# Mutating an antibody Fv against a four helix bundle protein

The target was a four helix bundle protein from Flavobacteriaceae.

Target sequence: MQFTFSEKYKDNVILKETFEFAVAIVLYAEKLEEKRKFVLANQILKSATSIGANAKEAQNAESSADFIHKMKIALKEADETEYWLFVCQQ

Starting Fv, numbered sequentially along each chain: VH: EVQLLESGGGLVQPGGSLRLSCAASGFTFSYYDMNWVRQAPGKGLEWVSSISSNGGSTYYADSLKGRFTISRDNSKNTLYLQMNSLRAEDTAVYYCARELFTLFDIWGQGTLVTVSS VL: QSVLTQPPSASGTPGQRVTISCTGTSSNMPAGGFVSWYQQLPGTAPKLLIYGNDTRFSGVPNRFSGSKSGTSASLAISGLRSEDFADYYCGTIQQSDNTAVFGGGTRLEIK

Modelled complex:
């Protein structure tokens, strides 16, 4: 599972990659659940659903400023989740 | 494993009612928006309704407003569709589907509803 | 209810490449929107192939690919196999009113 996220992409590219990251995290969490790592799975599921929810709201943003705000929240959560997943793989 | 299983379909006369259920297992049901999608015999997929993960928001196809009610019970991992005032054109296989932000990744096997006099 | 426009059928021979189009309007397939593709084998439930316009879902062979340009999307299947006989649907979730819409479906026949 490879995750790449960058602020330098256009708005549509950022939304697309954010949704793809959230999807990938959900699928990874379900594999953790199959291995009975329920506490870890729950932690990253909450992050993935928050990332996805903020990306959905940004997709329906009322202004450029609103879009940027919603995407900054999602991107920050994605960055934190990537670090946490790296730690989890040990 | 991750699974959705619909039930409650059957034969009903026009004007009748049915309640469909969809039992979820293998995933944390309360995290996901859920949907009903139907398919009339020999026809394509038609979206019916959605409900948010906590049950707080519901949405319906325009053609079905007022006759169908989507609901969920997160303590039972179950999605419902209450169908009233049924018509022949409601004859279809009804699928429940898990929504993953912009897509539907898990589908049940479907349950057949036949509305016929 | 609005629908996305797909050809009702397509055909090809094993090893061939085919494309299936999906056309919407600026309201149900906006430039910033995302298209998913679903395969429905005879007698079975749909399954997800492509999401985010061009990203393959887990376990989907790389001979399936997607694209989107403007209000049109396309599913391409290369190296056609007999098991690709199915109905194919495009779909979108409309963020403006939280509804979903599907294409009419395309029956792909393999000679």
């Amino acid at each position: 599972m490879q995750f790449t996220f960058s602020e330098k992409y256009k708005d549509n590219v950022i939304l697309k990659e954010t949704f793809e990251f959230a999807v990938a995290i959900v699928l990874y969490a379900e594999k953790l659940e199959e291995k009975r790592k329920f506490v870890l799975a729950n932690q990253i599921l909450k992050s993935a659903t928050s990332i996805g929810a903020n990306a959905k709201e940004a997709q329906n943003a009322e202004s450029s400023a609103d879009f940027i705000h919603k995407m900054k929240i999602a991107l920050k959560e994605a960055d934190e989740t990537e670090y946490w997943l790296f730690v989890c793989q040990q | 494993e991750v699974q959705l299983l619909e039930s409650g379909g059957g034969l009903v006369q026009p004007g009748g009612s049915l309640r469909l259920s969809c039992a979820a297992s293998g995933f944390t049901f309360s995290y996901y928006d859920m949907n009903w999608v139907r398919q009339a015999p020999g026809k394509g997929l038609e979206w019916v309704s959605s409900i948010s993960s906590n049950g707080g928001s519901t949405y319906y196809a325009d053609s079905l407003k007022g006759r169908f009610t989507i609901s969920r019970d997160n303590s039972k991992n179950t999605l419902y569709l209450q169908m009233n005032s049924l018509r022949a054109e409601d004859t279809a296989v009804y699928y429940c589907a898990r929504e993953l932000f912009t897509l539907f990744d898990i589908w049940g096997q479907g349950t057949l509803v036949t509305v016929s006099s | 209810q609005s629908v996305l426009t797909q050809p009702p059928s397509a055909s090809g021979t094993p090893g061939q490449r085919v494309t299936i189009s999906c056309t919407g309007t600026s309201s149900n397939m906006p430039a910033g929107g995302f298209v998913s593709w679903y395969q429905q084998l005879p007698g079975t439930a749909p399954k997800l192939l492509i999401y985010g316009n061009d990203t393959r879902f887990s376990g989907v062979p790389n001979r399936f690919s997607g694209s989107k340009s403007g209000t049109s999307a396309s599913l391409a299947i290369s190296g056609l196999r007999s098991e690709d006989f199915a109905d194919y649907y495009c779909g979108t979730i409309q963020q403006s009113d939280n509804t979903a819409v599907f294409g009419g479906g395309t029956r792909l026949e393999i000679k």

All structures and binding outcomes here were computed by a model, and none was measured.

## Design 1: heavy Y32A and light D54I

Heavy Y32 rested against target V26, while light D54 formed a salt bridge with target K16, close to the like-charged E20. With both replaced, predicted affinity decreased sharply, and the starting Fv remained the parent sequence. The model found no reliable pose. Losing the aromatic ring, the charge pair or both may have been responsible.

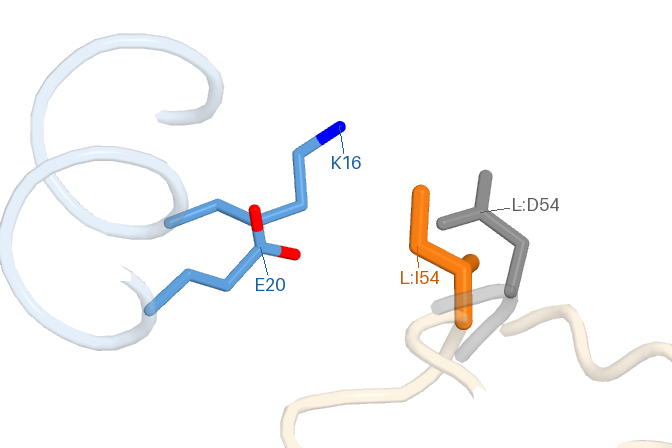
Light D54I beside target K16 and E20, with the old side chain gray, the new one orange and target residues blue. Dashes in these pictures mark polar contacts in a single prediction; only those that persist from model to model count as bonds in the text.

## Design 2: light G33S and light Q95T

Light G33 only grazed target Q59, and light Q95 lay against target K56 and Q59. Predicted affinity increased, and this design became the parent sequence. Light S33 made no stable contact, but light T95 hydrogen-bonded to target Q59 and N60 and added a backbone hydrogen bond to N60. A short hydroxyl side chain plausibly suited these amides, although neither mutation was tested alone.

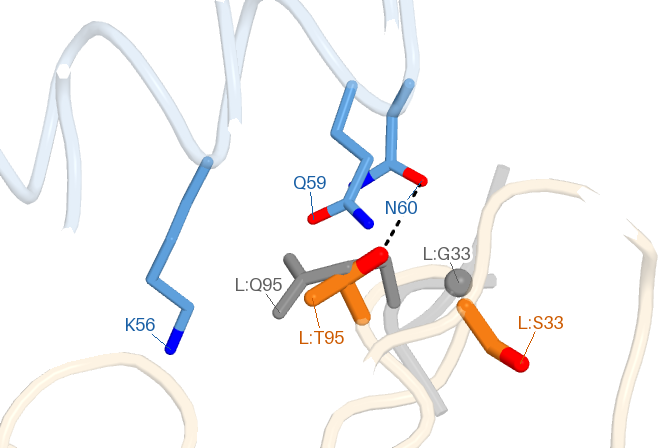
Light Q95T and G33S with target K56, Q59 and N60.

## Design 3: heavy Y31I and heavy L100Y

Heavy Y31 hydrogen-bonded to target N42 and covered L45, K46 and T49. Heavy L100 sat against target V23 and V26. By the model, the mutant was far less likely to bind, and it was discarded. It could not be placed with confidence. Tyrosine may have been too bulky for the space beside the valines, but the isoleucine could also have contributed.

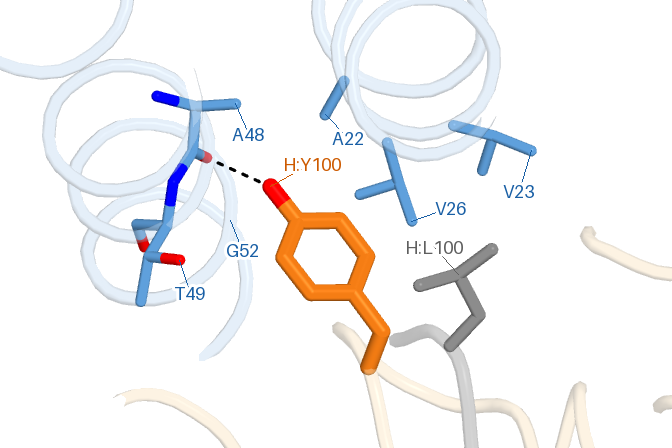
Heavy L100Y among target A22, V23, V26, A48, T49 and G52.

## Design 4: light F34A and light S96G

Light F34 lay across target N12, L15, K16 and F19, and light S96 made a backbone hydrogen bond to target N60. The pair was predicted to be very harmful and was dropped. Light A34 kept no steady contact, light G96 merely brushed target Q59 and N60, and the bond from heavy T28 to target E33 disappeared. Alanine probably could not cover the largely nonpolar patch beneath the ring, and glycine may have loosened its loop.

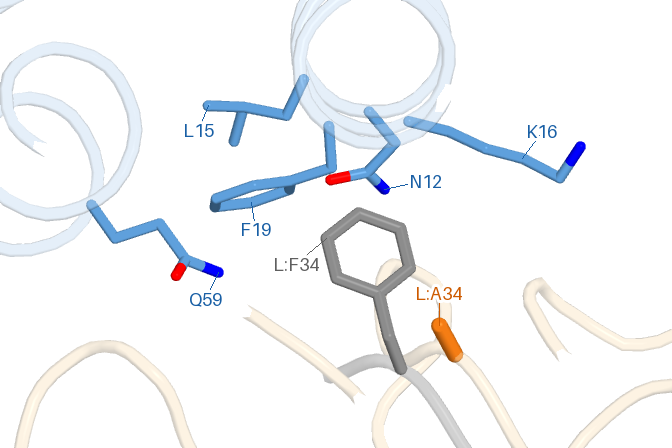
Light F34A with target N12, L15, K16, F19 and Q59.

## Design 5: light D54I and light T95P

Light D54 paired with target K16, and light T95 hydrogen-bonded to target Q59 and N60. A large decrease in predicted affinity followed, leaving the parent sequence unchanged. No trustworthy complex emerged. Isoleucine cannot pair with lysine, and proline lacks both a hydroxyl and a backbone NH, so either could have removed a polar anchor.

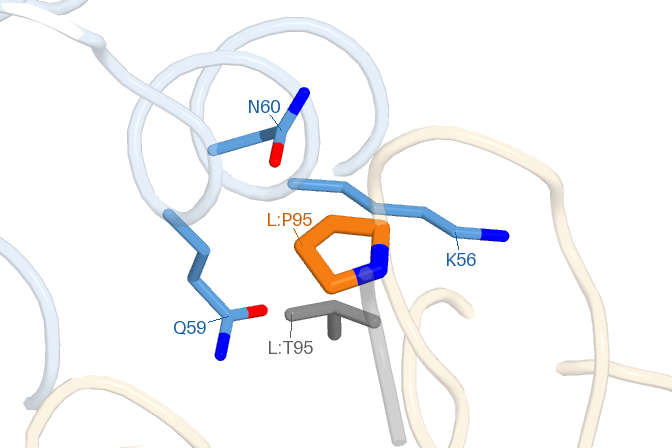
Light T95P near target K56, Q59 and N60.

## Design 6: light F34N and light Y51K

Light F34 covered target N12, L15, K16 and F19, while the framework residue light Y51 leaned on target E20 and V23. The model rated this design much less likely to bind, and it was set aside. Its pose was uncertain. Exchanging two rings for polar side chains probably sacrificed packing along the target helix.

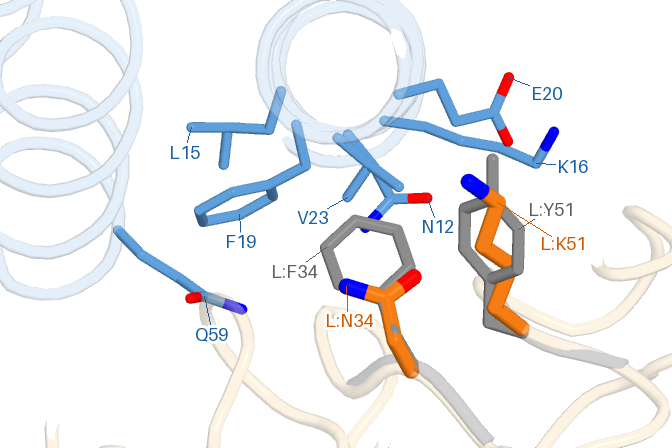
Light F34N and Y51K, overlaid on the parent's pose, with target N12, L15, K16, F19, E20 and V23.

## Design 7: heavy Y32F and heavy L103Q

Heavy Y32 contacted target V26, whereas heavy L103 scarcely reached target V23. Together the mutations were predicted to be helpful, and both entered the parent sequence. Heavy F32 and Q103 made the same contacts as their predecessors, so the contacts did not explain the gain. A ring without a hydroxyl may have suited the nonpolar valine, but its effect could not be separated from the glutamine's.

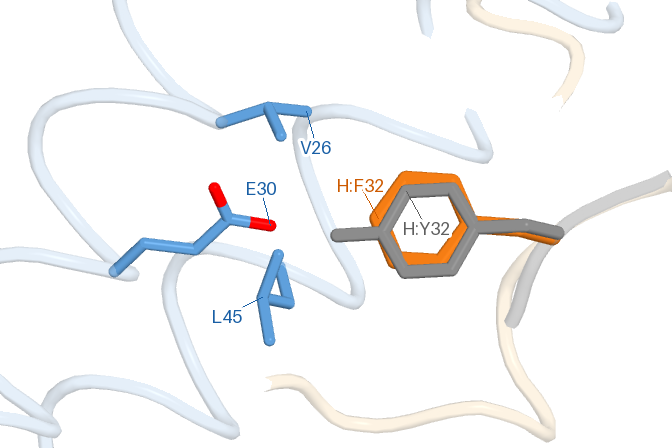
Heavy Y32F with target V26, E30 and L45.

## Design 8: light A31E and light S96K

Light A31 had no lasting target contact, and light S96 now only skimmed target N60. Predicted affinity stayed about level, and the parent sequence was retained. Light E31 found no partner, and light K96 remained marginal, suggesting that both charges lay mostly in solvent.

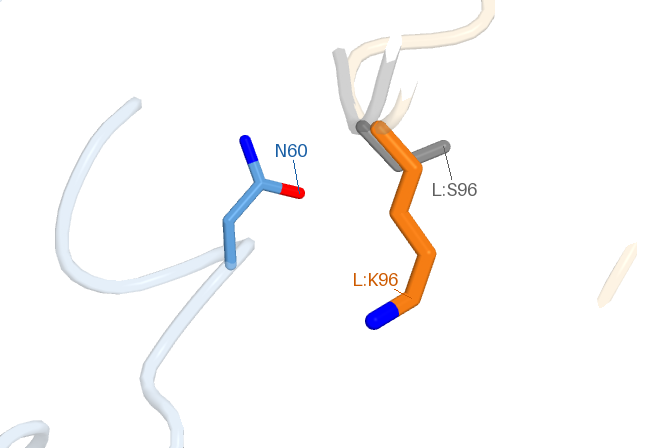
Light S96K beside target N60.

## Design 9: heavy Y31A and light S96K

Heavy Y31 bonded to target N42 and spread over L45, K46 and T49, while light S96 grazed target N60. The mutations were predicted to be harmless but were not kept. Heavy A31 touched only target L45, and light K96 still hardly met N60. The tyrosine appeared dispensable despite its contacts, which pointed toward heavy L100Y in design 3 without clearing the branched isoleucine.

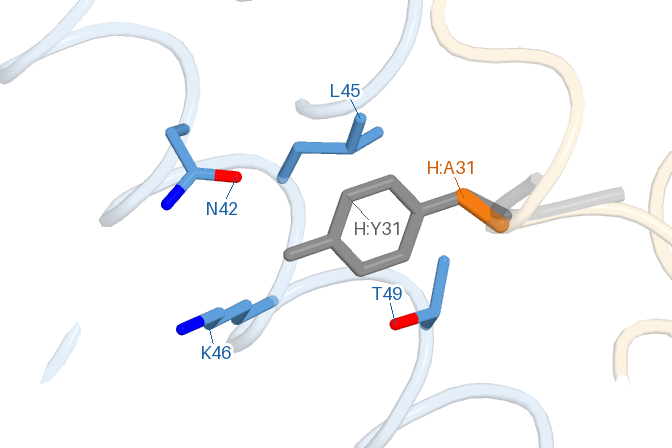
Heavy Y31A with target N42, L45, K46 and T49.

## Design 10: heavy R98N and light T55G

Heavy R98 formed a salt bridge with target E30, and light T55 hydrogen-bonded to target K16 and E20. Predicted affinity decreased steeply, so neither mutation was carried forward. The model gave no dependable structure. Asparagine is short and neutral, and glycine has no side chain, so both sets of polar contacts were probably lost.

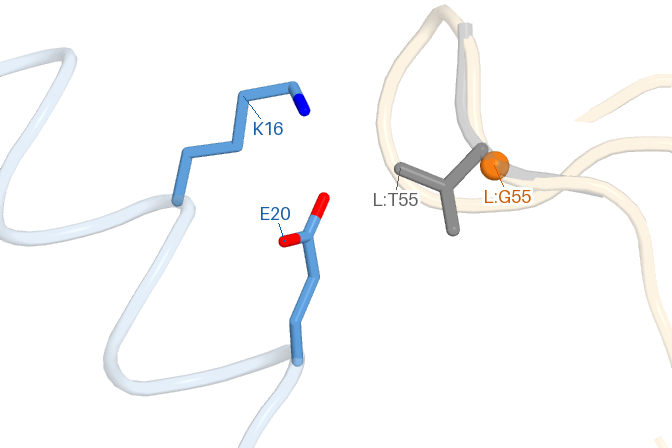
Light T55G, overlaid on the parent's pose, with target K16 and E20.

## Design 11: light A31Q and light D54E

Light A31 lacked a steady partner, and light D54 paired with target K16 near E20. By the model, this design was about as likely to bind as the parent sequence, which stayed. Light Q31 remained unengaged. Light E54 kept the salt bridge and no longer crowded target E20, but light T55 lost its bond to K16, perhaps cancelling any benefit.

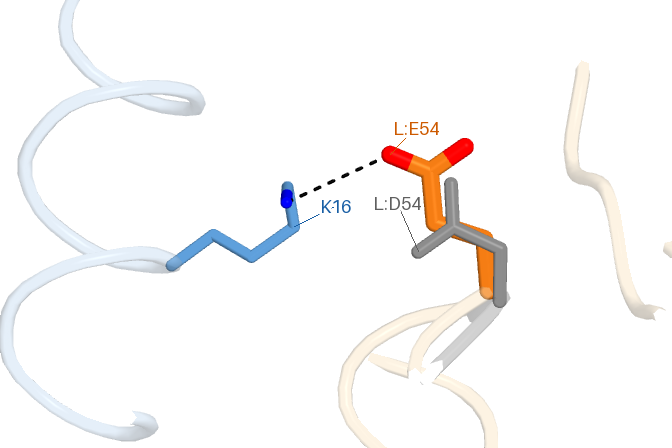
Light D54E beside target K16.

## Design 12: light S33R and light F57W

Light S33 brushed target Q59, and light F57 rested on target L27. There was little change in predicted affinity, and neither mutation was adopted. Light W57 reached target V23 as well as L27, light R33 made no stable contact, and light T95 lost its hold on target Q59. This nonpolar patch apparently had room for a larger ring.

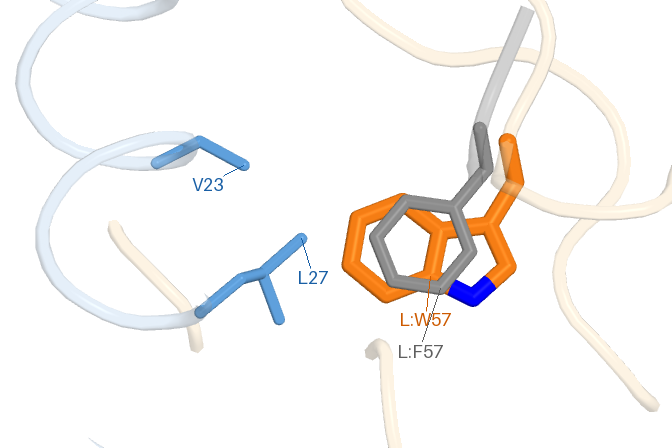
Light F57W with target V23 and L27.

## Design 13: heavy D33I and light T95L

Heavy D33, originally salt-bridged to target K56, now hardly touched it. Light T95 lay against target K56 and bonded to Q59 and N60. The combination was predicted to be strongly harmful and was rejected. No convincing pose was found. Leucine lacks threonine's hydroxyl, and removing an acid near a target lysine may have added to the cost.

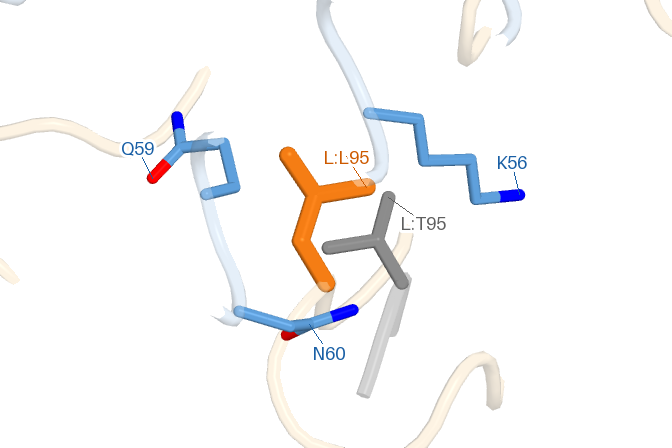
Light T95L with target K56, Q59 and N60.

## Design 14: heavy R98K and light T95W

Heavy R98 paired with target E30, and light T95 engaged target K56, Q59 and N60. Predicted affinity decreased greatly, and the parent sequence stood. Yet heavy K98 preserved the salt bridge, and light W95 lost only the backbone bond to target N60. So modest a change did not readily explain the drop. The bulky indole may have strained the loop, or lysine may have replaced arginine poorly.

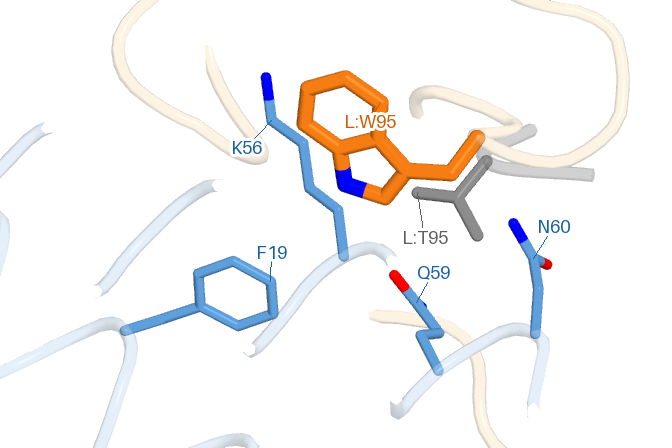
Light T95W among target F19, K56, Q59 and N60.

## Design 15: light Y51M and light T55K

Light Y51 lay on target E20 and V23, and light T55 bonded to target K16 and E20. Binding became far less likely, by the model, and both mutations were dropped. The complex could not be modelled confidently. Methionine lacks tyrosine's flat face, and the new lysine may have repelled target K16.

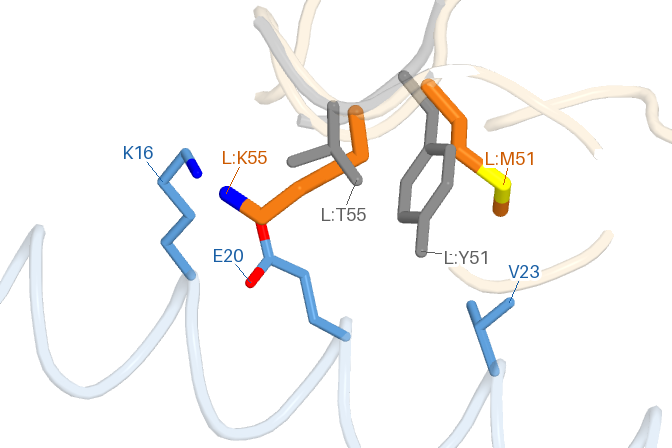
Light Y51M and T55K, overlaid on the parent's pose, with target K16, E20 and V23.

## Design 16: heavy F27L and light S96P

Heavy F27 made glancing contact with target E30 and E33, as light S96 did with target N60. The pair was predicted to be harmless, though it did not displace the parent sequence. Both new residues stayed peripheral. Light T95 lost its bonds to target Q59 and N60, while heavy F101 and light N98 gained bonds to target K56, possibly in compensation.

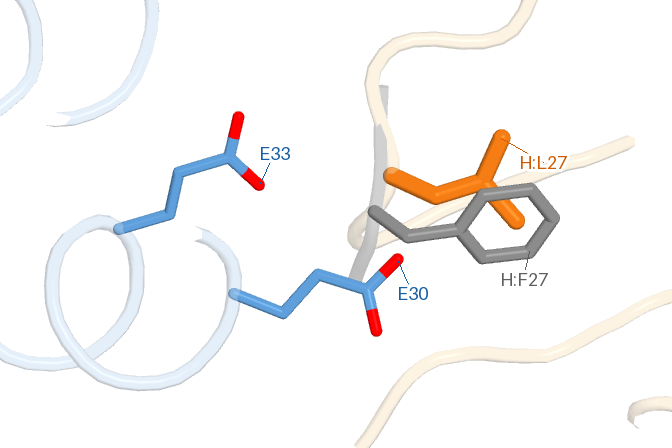
Heavy F27L near target E30 and E33.

## Design 17: heavy F101Y and light D54N

Heavy F101 nestled among target F19, A22, V23, V26, T49 and G52, and light D54 paired with target K16. Predicted affinity held roughly steady, and the parent sequence was kept. Heavy Y101 retained that packing except at target T49, and hydrogen-bonded to the backbone of A48. Light N54 hydrogen-bonded to target K16, suggesting that a neutral partner could serve, unless the two mutations offset each other.

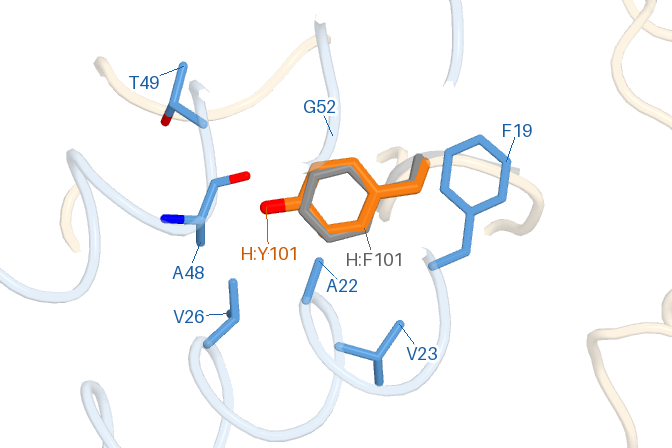
Heavy F101Y among target F19, A22, V23, V26, A48, T49 and G52.

## The final sequence

Design 7 was the best overall. It carried light G33S and Q95T with heavy Y32F and L103Q, had a confidently modelled interface, and was far more likely to bind than the starting Fv, by the model.

Final sequence: VH: EVQLLESGGGLVQPGGSLRLSCAASGFTFSYFDMNWVRQAPGKGLEWVSSISSNGGSTYYADSLKGRFTISRDNSKNTLYLQMNSLRAEDTAVYYCARELFTQFDIWGQGTLVTVSS VL: QSVLTQPPSASGTPGQRVTISCTGTSSNMPAGSFVSWYQQLPGTAPKLLIYGNDTRFSGVPNRFSGSKSGTSASLAISGLRSEDFADYYCGTIQTSDNTAVFGGGTRLEIK

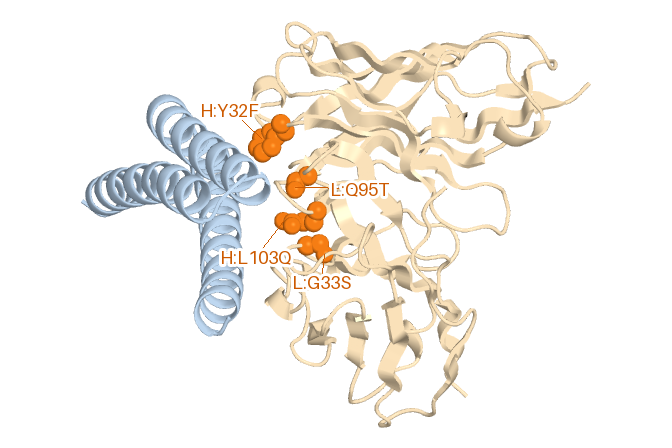
The final complex, with the target pale blue, the binder pale orange and side chains that differ from the start as orange spheres.

## What this target wants from a binder

The predictions favored nonpolar and aromatic side chains over target F19, V23, V26 and L27, supplied by heavy F32, L100 and F101 and light F34, Y51 and F57. Tyrosine at heavy 101 and tryptophan at light 57 were tolerated, as were the changes at heavy 27 and light 31, and alanine at heavy 31.

Around that core, the favored design matched target E30 with heavy R98 and target K56 with heavy E99. It offered target K16 an acid at light 54, where an amide was also tolerated. It placed threonine at light 55 for target K16 and E20, and at light 95 for target Q59 and N60.

The predictions disfavored designs that removed the rings at light 34, light 51 or heavy 32, put tyrosine at heavy 100, or put isoleucine at light 54 or heavy 33. The same held for every tested replacement of heavy R98, light T55 or light T95. Because mutations always came in pairs, each of these single-position preferences remains an inference.